The target is a DUF3658 domain-containing protein from Pseudomonadota, possibly a single domain of it, and the binder is a nanobody; both chains are numbered sequentially from the first residue shown.

Target sequence: MDEDELPDPDPTPEQMRAFQALSPADIAEMDRRLLSHASTRFRKVAYVVGMSMMEKDDRFKGIFDIFFARRVAELVKAGRLESQGDLRRMRYSEVRLPEK

Starting nanobody, the first working design: QVQLQESGGGLVQAGGSLRLSCAASGSISGIWVTGWYRQAPGKLRELVAAIYVLGSTNYADSVKGRFTISRDNAKNTVYLQMNSLKAEDTAVYYCNAEKVADGDYYDYWGQGTQVTVSS

Backbone model:
């Protein structure tokens, strides 16, 4: 058993407060970034999350990767993404855009 | 590929300080989080501190208030300032960097640097 089978960590209360202070426009922008890095081929959730965090601004300074991963799960629940693997482990799960 | 070079380990008395450095080289584009892990003999490797591309930091509870992670982007180097060192901080400290590229995820590790805290 190695570390790659563990779920992503839970947020601290401070990290949660920062995420909860985001506006609906901020949430929509997180989702836009995540969808922009997906394709019809499966990509790692960590790839989509990491690319979203590396965009050339600091809008989400203080917002940790686990919150982008939570938005991925919401996008899957909403049918905007399809997934395989356990979404609680962003480094070992994948998503893609639905084809139809 | 990414190479990570740690430095700054050594022997120090309890209550003392050390500063570890982790210099990254190679194809470093796509690194989005860099951090320090440590492993003492007979124990599992544990996260000590991490710094994300946007500057947010995360610390293990056992080191909060004593250790500080920081980054110099011009030198592609991440530092761990370790103050008020205790015997239980004795371990091999490893630098880790996580990279995303081409739809996939990769991680890289340094060779490790020994930190020994004597009473």
């Amino acid at each position: 058993m190695d570390e790659d089978e563990l779920p992503d960590p839970d947020p601290t209360p401070e990290q949660m407060r920062a995420f909860q202070a985001l506006s609906p426009a901020d949430i929509a922008e997180m989702d836009r970034r995540l969808l922009s890095h997906a394709s019809t081929r499966f990509r790692k959730v960590a790839y989509v999350v990491g690319m979203s965090m590396m965009e050339k601004d600091d809008r989400f300074k203080g917002i940790f990767d686990i919150f982008f991963a939570r938005r991925v799960a919401e996008l899957v629940k909403a049918g905007r993404l399809e997934s395989q693997g356990d979404l609680r482990r962003m480094r070992y799960s994948e998503v893609r855009l639905p084809e139809k | 590929q990414v190479q990570l070079q740690e430095s700054g380990g050594g022997l120090v008395q309890a209550g003392g300080s050390l500063r570890l450095s982790c210099a990254a080289s190679g194809s470093i584009s796509g690194i989005w989080v860099t951090g320090w892990y440590r492993q003492a003999p007979g124990k599992l490797r544990e996260l000590v501190a991490a710094i994300y591309v946007l500057g947010s930091t995360n610390y293990a509870d056992s080191v909060k208030g004593r250790f500080t992670i920081s980054r110099d982007n011009a030198k592609n180097t991440v530092y761990l300032q370790m103050n008020s060192l205790k015997a239980e901080d004795t371990a091999v400290y490893y630098c880790n960097a996580e990279k995303v590229a081409d739809g996939d995820y990769y991680d890289y590790w340094g060779q490790g640097t020994q930190v020994t805290v004597s009473s």

Structures and binding effects alike are computed, and no experiment stands behind any of them.

## G30V and I31Y

The G30V and I31Y variant is likely to bind the target much less avidly than the working design, by prediction. Both positions lie in CDR1, where the binder's Gly30 and Ile31 make only marginal contact with the target's Met54. The replacements put a branched side chain at 30 and a large aromatic one at 31. The variant has no reliably modelled placement on the target, so its new contacts cannot be read. The added bulk may be unwelcome here, though the pair cannot be separated. The working design is unchanged.

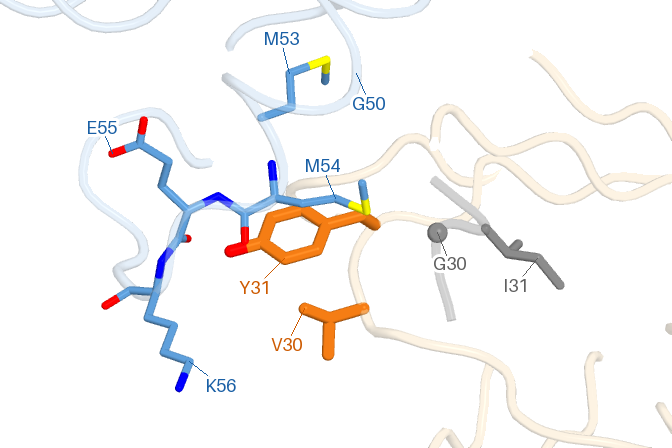
Close-up of G30V and I31Y, the variant laid onto the earlier design's pose, with the old side chains gray, the new ones orange, and the target's Gly50, Met53, Met54, Glu55 and Lys56 blue. These views use one predicted model apiece and draw its polar contacts as dashes; the text follows the consensus of the predictions, so the two can differ.

## W32F and V33A

Predicted binding strength for the W32F and V33A variant seems lower than for the working design. In CDR1, the binder's Trp32 packs against the target's Val49, Gly50, Met53, Met54 and Asp65. Phe32 keeps only Gly50 and Met54, while residue 33 has no steady contact before or after. Elsewhere, Ser56 loses its hydrogen bond to the backbone of Gly62 and Asp104 its salt bridge with Lys44, although Leu54 gains contacts with Met53 and Gly62. Phenylalanine's smaller ring probably covers less of the methionine-rich surface. Neither replacement is kept.

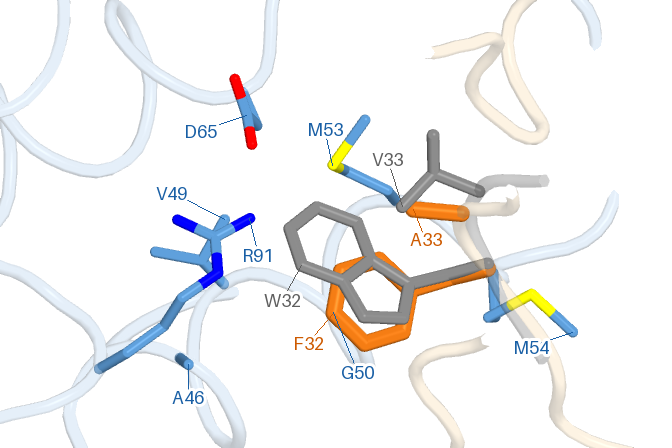
Close-up of W32F and V33A beside the target's Ala46, Val49, Gly50, Met53, Met54, Asp65 and Arg91.

## G103I and Y105D

Our model suggests that G103I with Y105D strongly hinders recognition of the target. Both residues sit in CDR3. The binder's Gly103 shares a backbone-to-backbone hydrogen bond with the target's Lys44, and Tyr105 packs against Ala46 and Arg91. Ile103 has no steady contact, and Asp105 only grazes Lys44. A new salt bridge between the binder's Asp102 and the target's Arg43 does not make up the difference. Loss of the contact with Ala46 may contribute, but the two replacements arrive together. The working design stands.

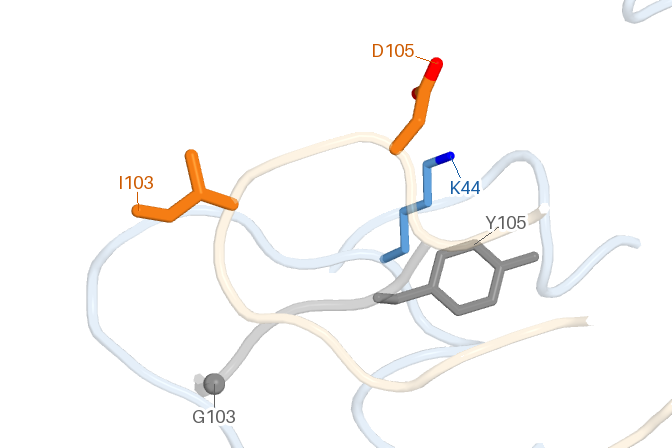
Close-up of G103I and Y105D, with the old binder laid onto the new pose, beside the target's Lys44.

## E98M and Y105P

Together, E98M and Y105P appear to impair predicted binding to the target severely. In CDR3 of the working design, the binder's Glu98 forms a salt bridge with the target's Arg91, and Tyr105 packs on Ala46 and Arg91. The variant's placement is too uncertain to show what Met98 or Pro105 would touch. Methionine carries no charge, so it cannot replace the salt bridge; that loss is a plausible part of the problem, but proline's share remains unknown. Glu98 and Tyr105 are retained.

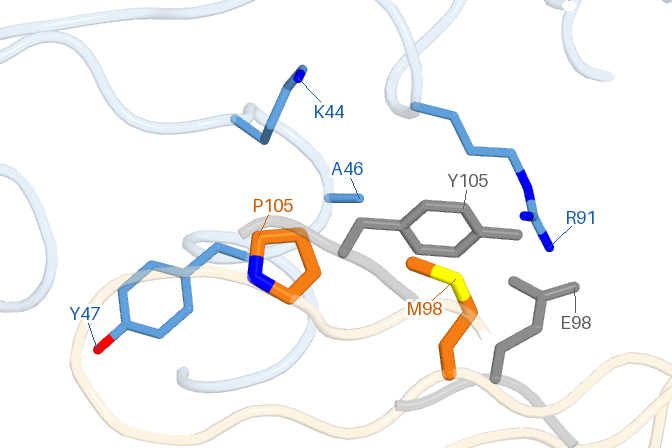
Close-up of E98M and Y105P beside the target's Lys44, Ala46, Tyr47 and Arg91.

## E98D and V100L

For E98D with V100L, predicted binding deteriorates versus the working design. These CDR3 replacements are conservative: aspartate keeps the negative charge of glutamate, and leucine remains nonpolar. Accordingly, the binder's Asp98 still forms a salt bridge with the target's Arg91, and Leu100 still packs on Tyr47, Gly50 and Met51, just as Val100 does. The only listed loss is Trp32's contact with Val49. The contacts therefore explain little of the decline, and neither replacement can be singled out. Both original residues remain.

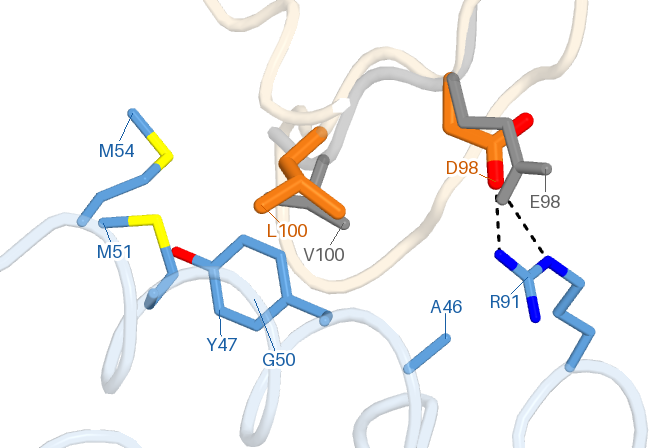
Close-up of E98D and V100L beside the target's Ala46, Tyr47, Gly50, Met51, Met54 and Arg91.

## Y52H and E98Y

The Y52H and E98Y variant is likely to bind the target far less avidly than the working design, according to the prediction. The binder's Tyr52, in CDR2, packs on the target's Phe64 and Asp65 and also hydrogen-bonds to Asp65. Glu98, in CDR3, pairs with Arg91. No dependable placement emerges for the variant, so the fate of these contacts is unclear. Replacing Glu98 with neutral tyrosine removes a charge that suits Arg91, which may be costly, but His52 could matter as well. Neither replacement is carried forward.

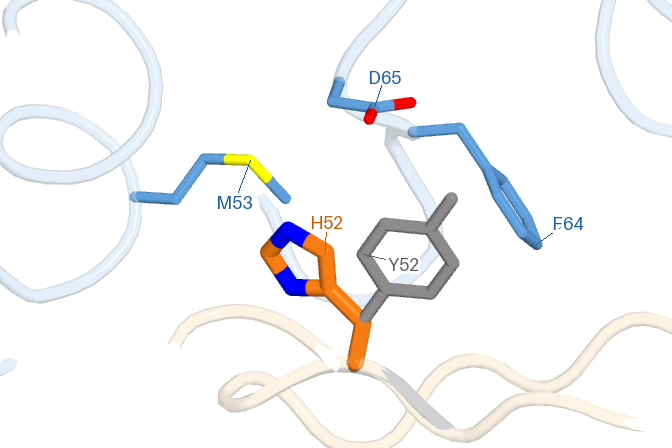
Close-up of Y52H, the variant laid onto the earlier design's pose, beside the target's Met53, Phe64 and Asp65.

## E98Y

Predicted binding strength for the E98Y variant seems much lower than for the working design. Here the CDR3 replacement stands alone. The binder's Tyr98 does reach the target's Arg91, packing on it and forming a hydrogen bond, but the salt bridge made by Glu98 is gone. Arg45 and Trp109 gain contacts with Met1, while Trp32 loses Val49 and Val53 loses Met53. The likely lesson is that contact with Arg91 is not enough: a neutral tyrosine cannot offer the opposite charge. Glu98 stays.

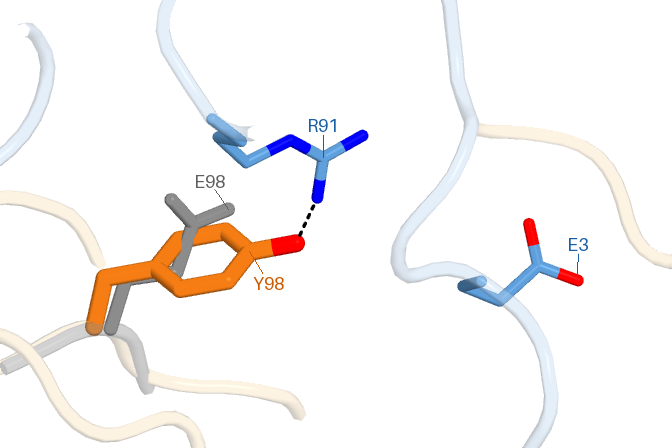
Close-up of E98Y beside the target's Glu3 and Arg91.

## V53P

Our model suggests that V53P enhances recognition of the target. The binder's Val53, in CDR2, packs on the target's Met53 and Met54; Pro53 retains only the contact with Met53. Its neighbor Leu54 gains a contact with Asp58, while Asp104 loses its salt bridge with Lys44. Proline is still nonpolar and so remains compatible with methionine, but this list of gains and losses does not clearly account for the improvement. V53P is carried forward into the working design.

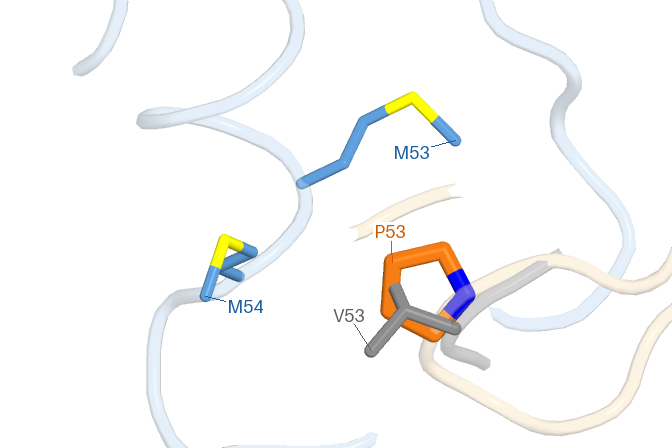
Close-up of V53P beside the target's Met53 and Met54.

## Y52L and G103T

Together, Y52L and G103T appear to impair predicted binding to the target severely. In the working design, the binder's Tyr52 packs on the target's Phe64 and Asp65 and hydrogen-bonds to Asp65. Gly103 now uses its backbone for a hydrogen bond to Tyr47. The variant cannot be placed with confidence, so no new contacts can be assigned. Leucine's side chain cannot hydrogen-bond to Asp65, a likely handicap, though Thr103 may also contribute. The working design keeps Tyr52 and Gly103.

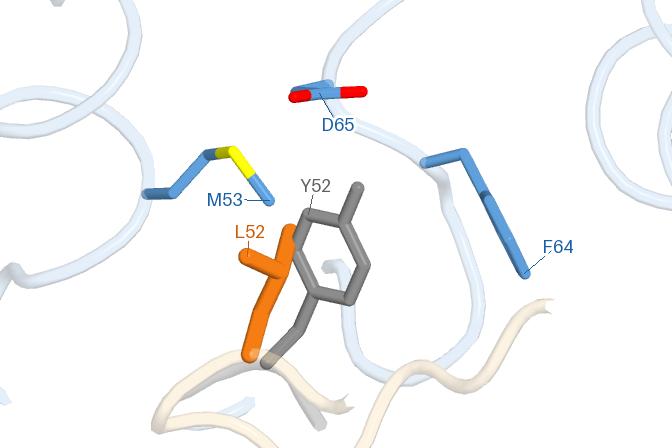
Close-up of Y52L beside the target's Met53, Phe64 and Asp65.

## V33R and S56L

For V33R with S56L, predicted binding improves over the working design. In CDR1, the binder's Val33 has no steady contact; Arg33 forms a salt bridge with the target's Asp65, though it also lies near the like-charged Arg91. In CDR2, Ser56 packs on Phe64 and hydrogen-bonds to the backbone of Gly62. Leu56 gives up that bond but packs on both Gly62 and Phe64. The new charge pairing and the more nonpolar surface may each help; their shares cannot be divided. Both replacements join the working design.

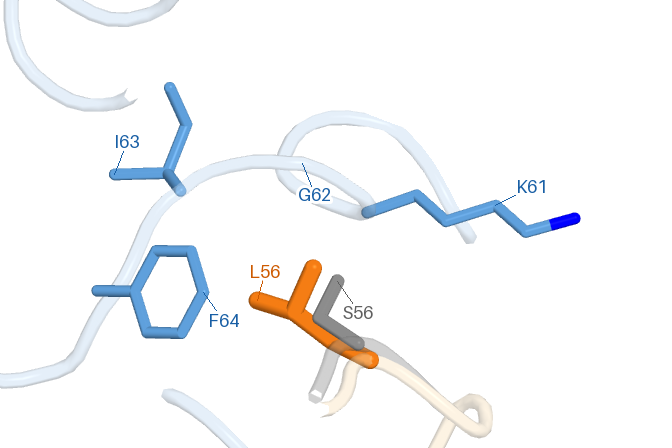
Close-up of S56L beside the target's Lys61, Gly62, Ile63 and Phe64.

## G30L and L56Y

The G30L and L56Y variant is likely to bind the target much less avidly than the working design, by prediction. At the replaced positions, little changes: the binder's Leu30 still only grazes the target's Met54, and Tyr56 packs on Gly62 and Phe64 as Leu56 does. Elsewhere, Leu44 gains Asp4 and Leu6, and Arg45 gains a backbone-to-backbone hydrogen bond with Asp4. Larger side chains may fit poorly at one or both sites, but the contacts do not show it. Gly30 and Leu56 remain.

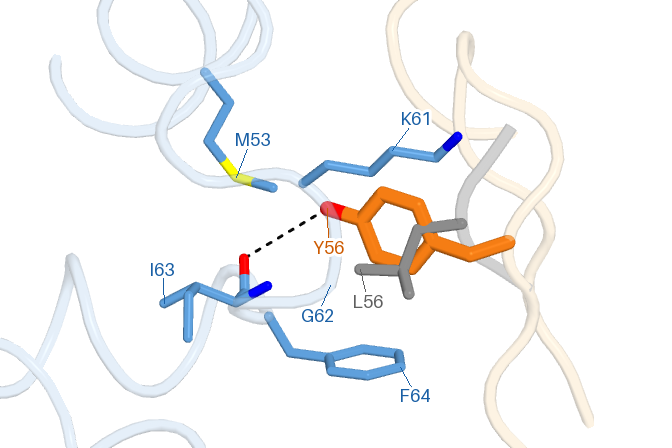
Close-up of L56Y beside the target's Met53, Lys61, Gly62, Ile63 and Phe64.

## Y52I

Predicted binding strength for the Y52I variant seems far lower than for the working design. The binder's Tyr52 now packs on the target's Met53, Phe64 and Asp65 and hydrogen-bonds to Asp65. Ile52 keeps the packing on Phe64 and Asp65 but loses Met53 and the hydrogen bond. Trp32 also loses Met53, and Val100 loses Gly50. Tyr37 gains packing and a hydrogen bond at Arg91, and Leu44 touches Asp4, without rescuing the prediction. Isoleucine's lack of a polar side-chain group probably matters beside Asp65. Tyr52 stays.

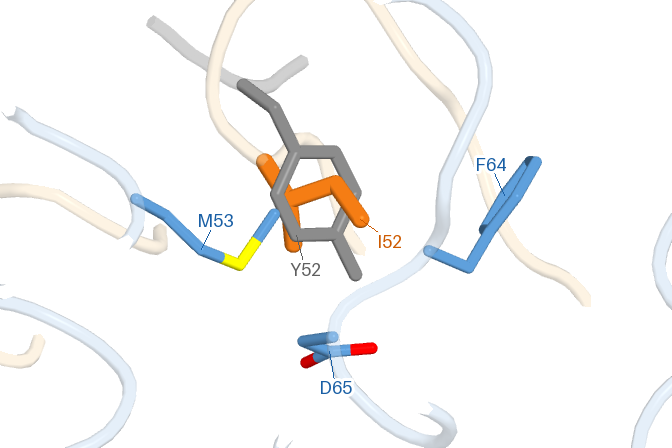
Close-up of Y52I beside the target's Met53, Phe64 and Asp65.

## Y52D and N58K

Our model suggests that Y52D with N58K strongly hinders recognition of the target. Both positions are in CDR2. The binder's Asp52 retains only Met53 from Tyr52's contacts. Asn58 packs on the target's Phe64 and hydrogen-bonds to Gln15, whereas Lys58 has no steady contact. Leu54 gains Met53 and Phe60 but loses Asp58, and Gly103 exchanges its backbone bond to Tyr47 for one with Lys44. An acidic residue is a doubtful neighbor for Asp65, though the effects of the pair remain entangled. Neither replacement is adopted.

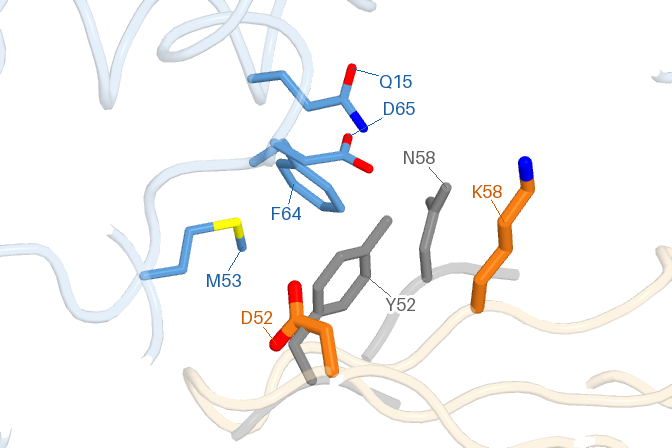
Close-up of Y52D and N58K beside the target's Gln15, Met53, Phe64 and Asp65.

## L56W

On its own, L56W appears to impair predicted binding to the target severely. The binder's Trp56 covers more of the target than Leu56, adding Phe60 and Lys61 to Gly62 and Phe64. Leu44 also gains Leu6, and Lys64 forms a salt bridge with Glu14. Against these gains, Gly103 loses its backbone hydrogen bond to Tyr47. Tryptophan's much larger side chain may disturb the wider fit, so more local contact need not mean better predicted binding. Leu56 is retained.

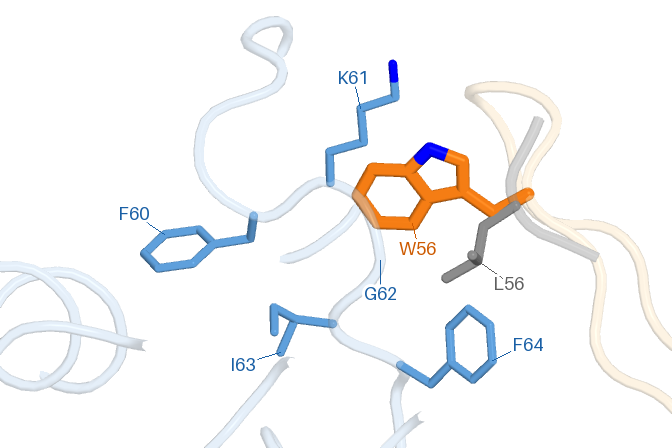
Close-up of L56W beside the target's Phe60, Lys61, Gly62, Ile63 and Phe64.

## G103F and Y105D

For G103F with Y105D, predicted binding deteriorates sharply versus the working design. The binder's Gly103 makes a backbone hydrogen bond to the target's Tyr47, and Tyr105 packs on Lys44, Ala46 and Tyr47. Neither Phe103 nor Asp105 has a steady contact. Leu44 gains Asp4 and Leu6, and Arg45 gains a backbone-to-backbone bond with Asp4, but these lie away from the lost CDR3 contacts. The loss of Ala46 at position 105 may again contribute, alongside the bulk added at 103. The working design is unchanged.

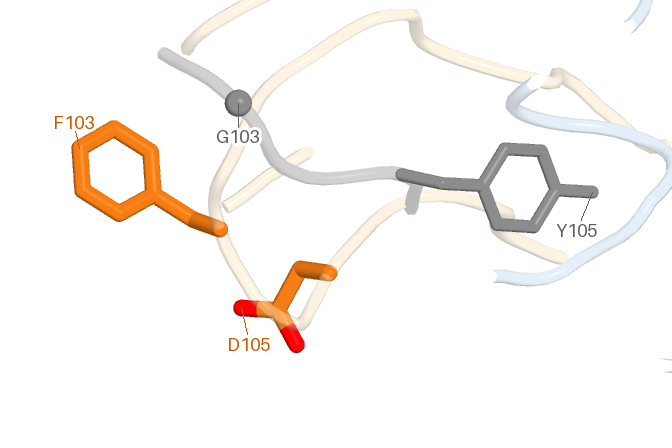
Close-up of G103F and Y105D, with the old binder laid onto the new pose and no target residue close enough to be drawn.

## D104E and Y105N

The D104E and Y105N variant is likely to bind the target more avidly than the working design, by prediction. In CDR3, the binder's Asp104 barely meets the target's Tyr47, whereas Glu104 forms a salt bridge with Lys44, despite lying near the like-charged Glu94. Asn105 keeps Ala46 but gives up Lys44 and Tyr47. Gly103 trades its backbone bond to Tyr47 for one with Lys44, and Arg33 loses its salt bridge with Asp65. The new pairing with Lys44 may outweigh these losses. Both replacements are carried forward.

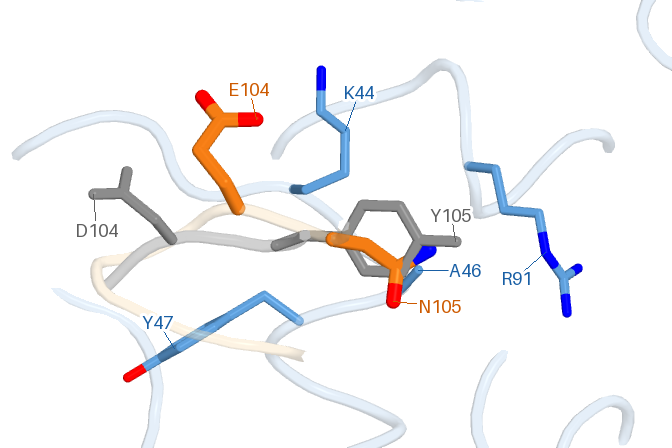
Close-up of D104E and Y105N beside the target's Lys44, Ala46, Tyr47 and Arg91.

## I31V and R33M

Predicted binding strength for the I31V and R33M variant seems much lower than for the working design. In CDR1, the binder's Ile31 only brushes the target's Met54, and Arg33 sits near Arg91 without a salt bridge. The variant has no trustworthy placement, so neither Val31 nor Met33 can be assigned a contact. Removing a positive charge close to Arg91 might have been expected to help; the known contacts do not explain the fall. Ile31 and Arg33 remain.

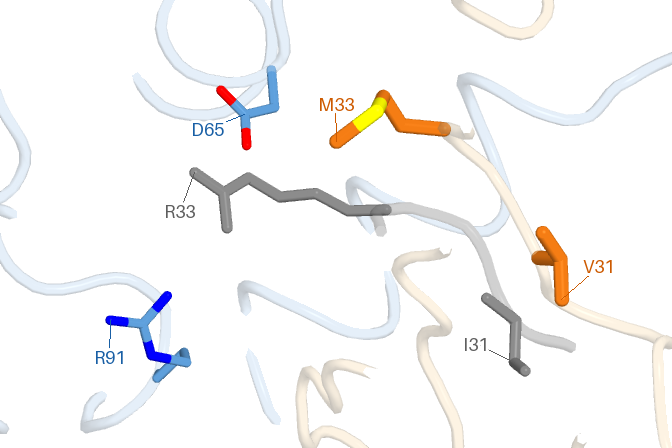
Close-up of I31V and R33M beside the target's Asp65 and Arg91.

## The final design

The best design overall carries V33R, V53P, S56L, D104E and Y105N. Its predicted binding is far better than that of the starting nanobody, but whether it binds in reality is unknown.

Final design: QVQLQESGGGLVQAGGSLRLSCAASGSISGIWRTGWYRQAPGKLRELVAAIYPLGLTNYADSVKGRFTISRDNAKNTVYLQMNSLKAEDTAVYYCNAEKVADGENYDYWGQGTQVTVSS

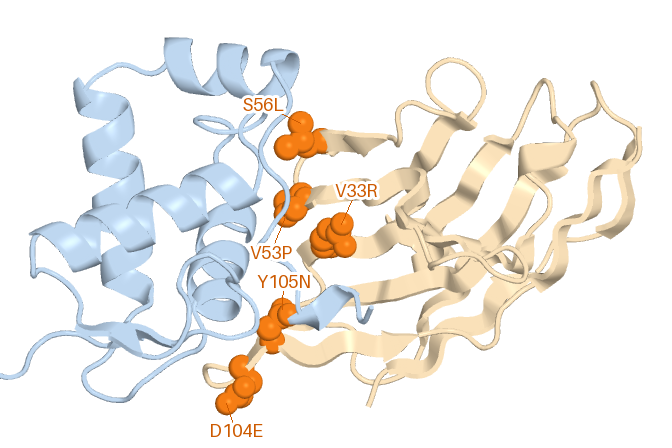
The whole final complex, with the target pale blue, the binder pale orange, and the side chains that differ from the start shown as orange spheres.

## What this target wants from a binder

The predictions favor a broad aromatic and nonpolar surface with well-placed charges at its edge. The binder's Trp32 covers Gly50, Met53, Met54 and Asp65, while Val100 packs on Tyr47, Gly50 and Met51. Tyrosine is favored at 52, where it combines packing on Met53 and Phe64 with a hydrogen bond to Asp65; isoleucine alone fares much worse. Proline is favored at 53, and leucine at 56 over the bulkier tryptophan.

At 98, the predictions favor glutamate facing Arg91. Neutral tyrosine is strongly disfavored even when it touches that arginine; aspartate keeps the charge but comes with a weaker prediction in a paired variant. Glutamate at 104 can pair with Lys44, and asparagine at 105 keeps contact with Ala46, though their benefits are not separated. Arg33 belongs to the best design, but its role is unsettled.

Gly103 is best left alone on present evidence: every larger residue tried there accompanies a large predicted loss, always with another replacement. The predictions also advise against judging a side chain by its reach alone, since Trp56 and Tyr98 both gain contacts and still fare far worse.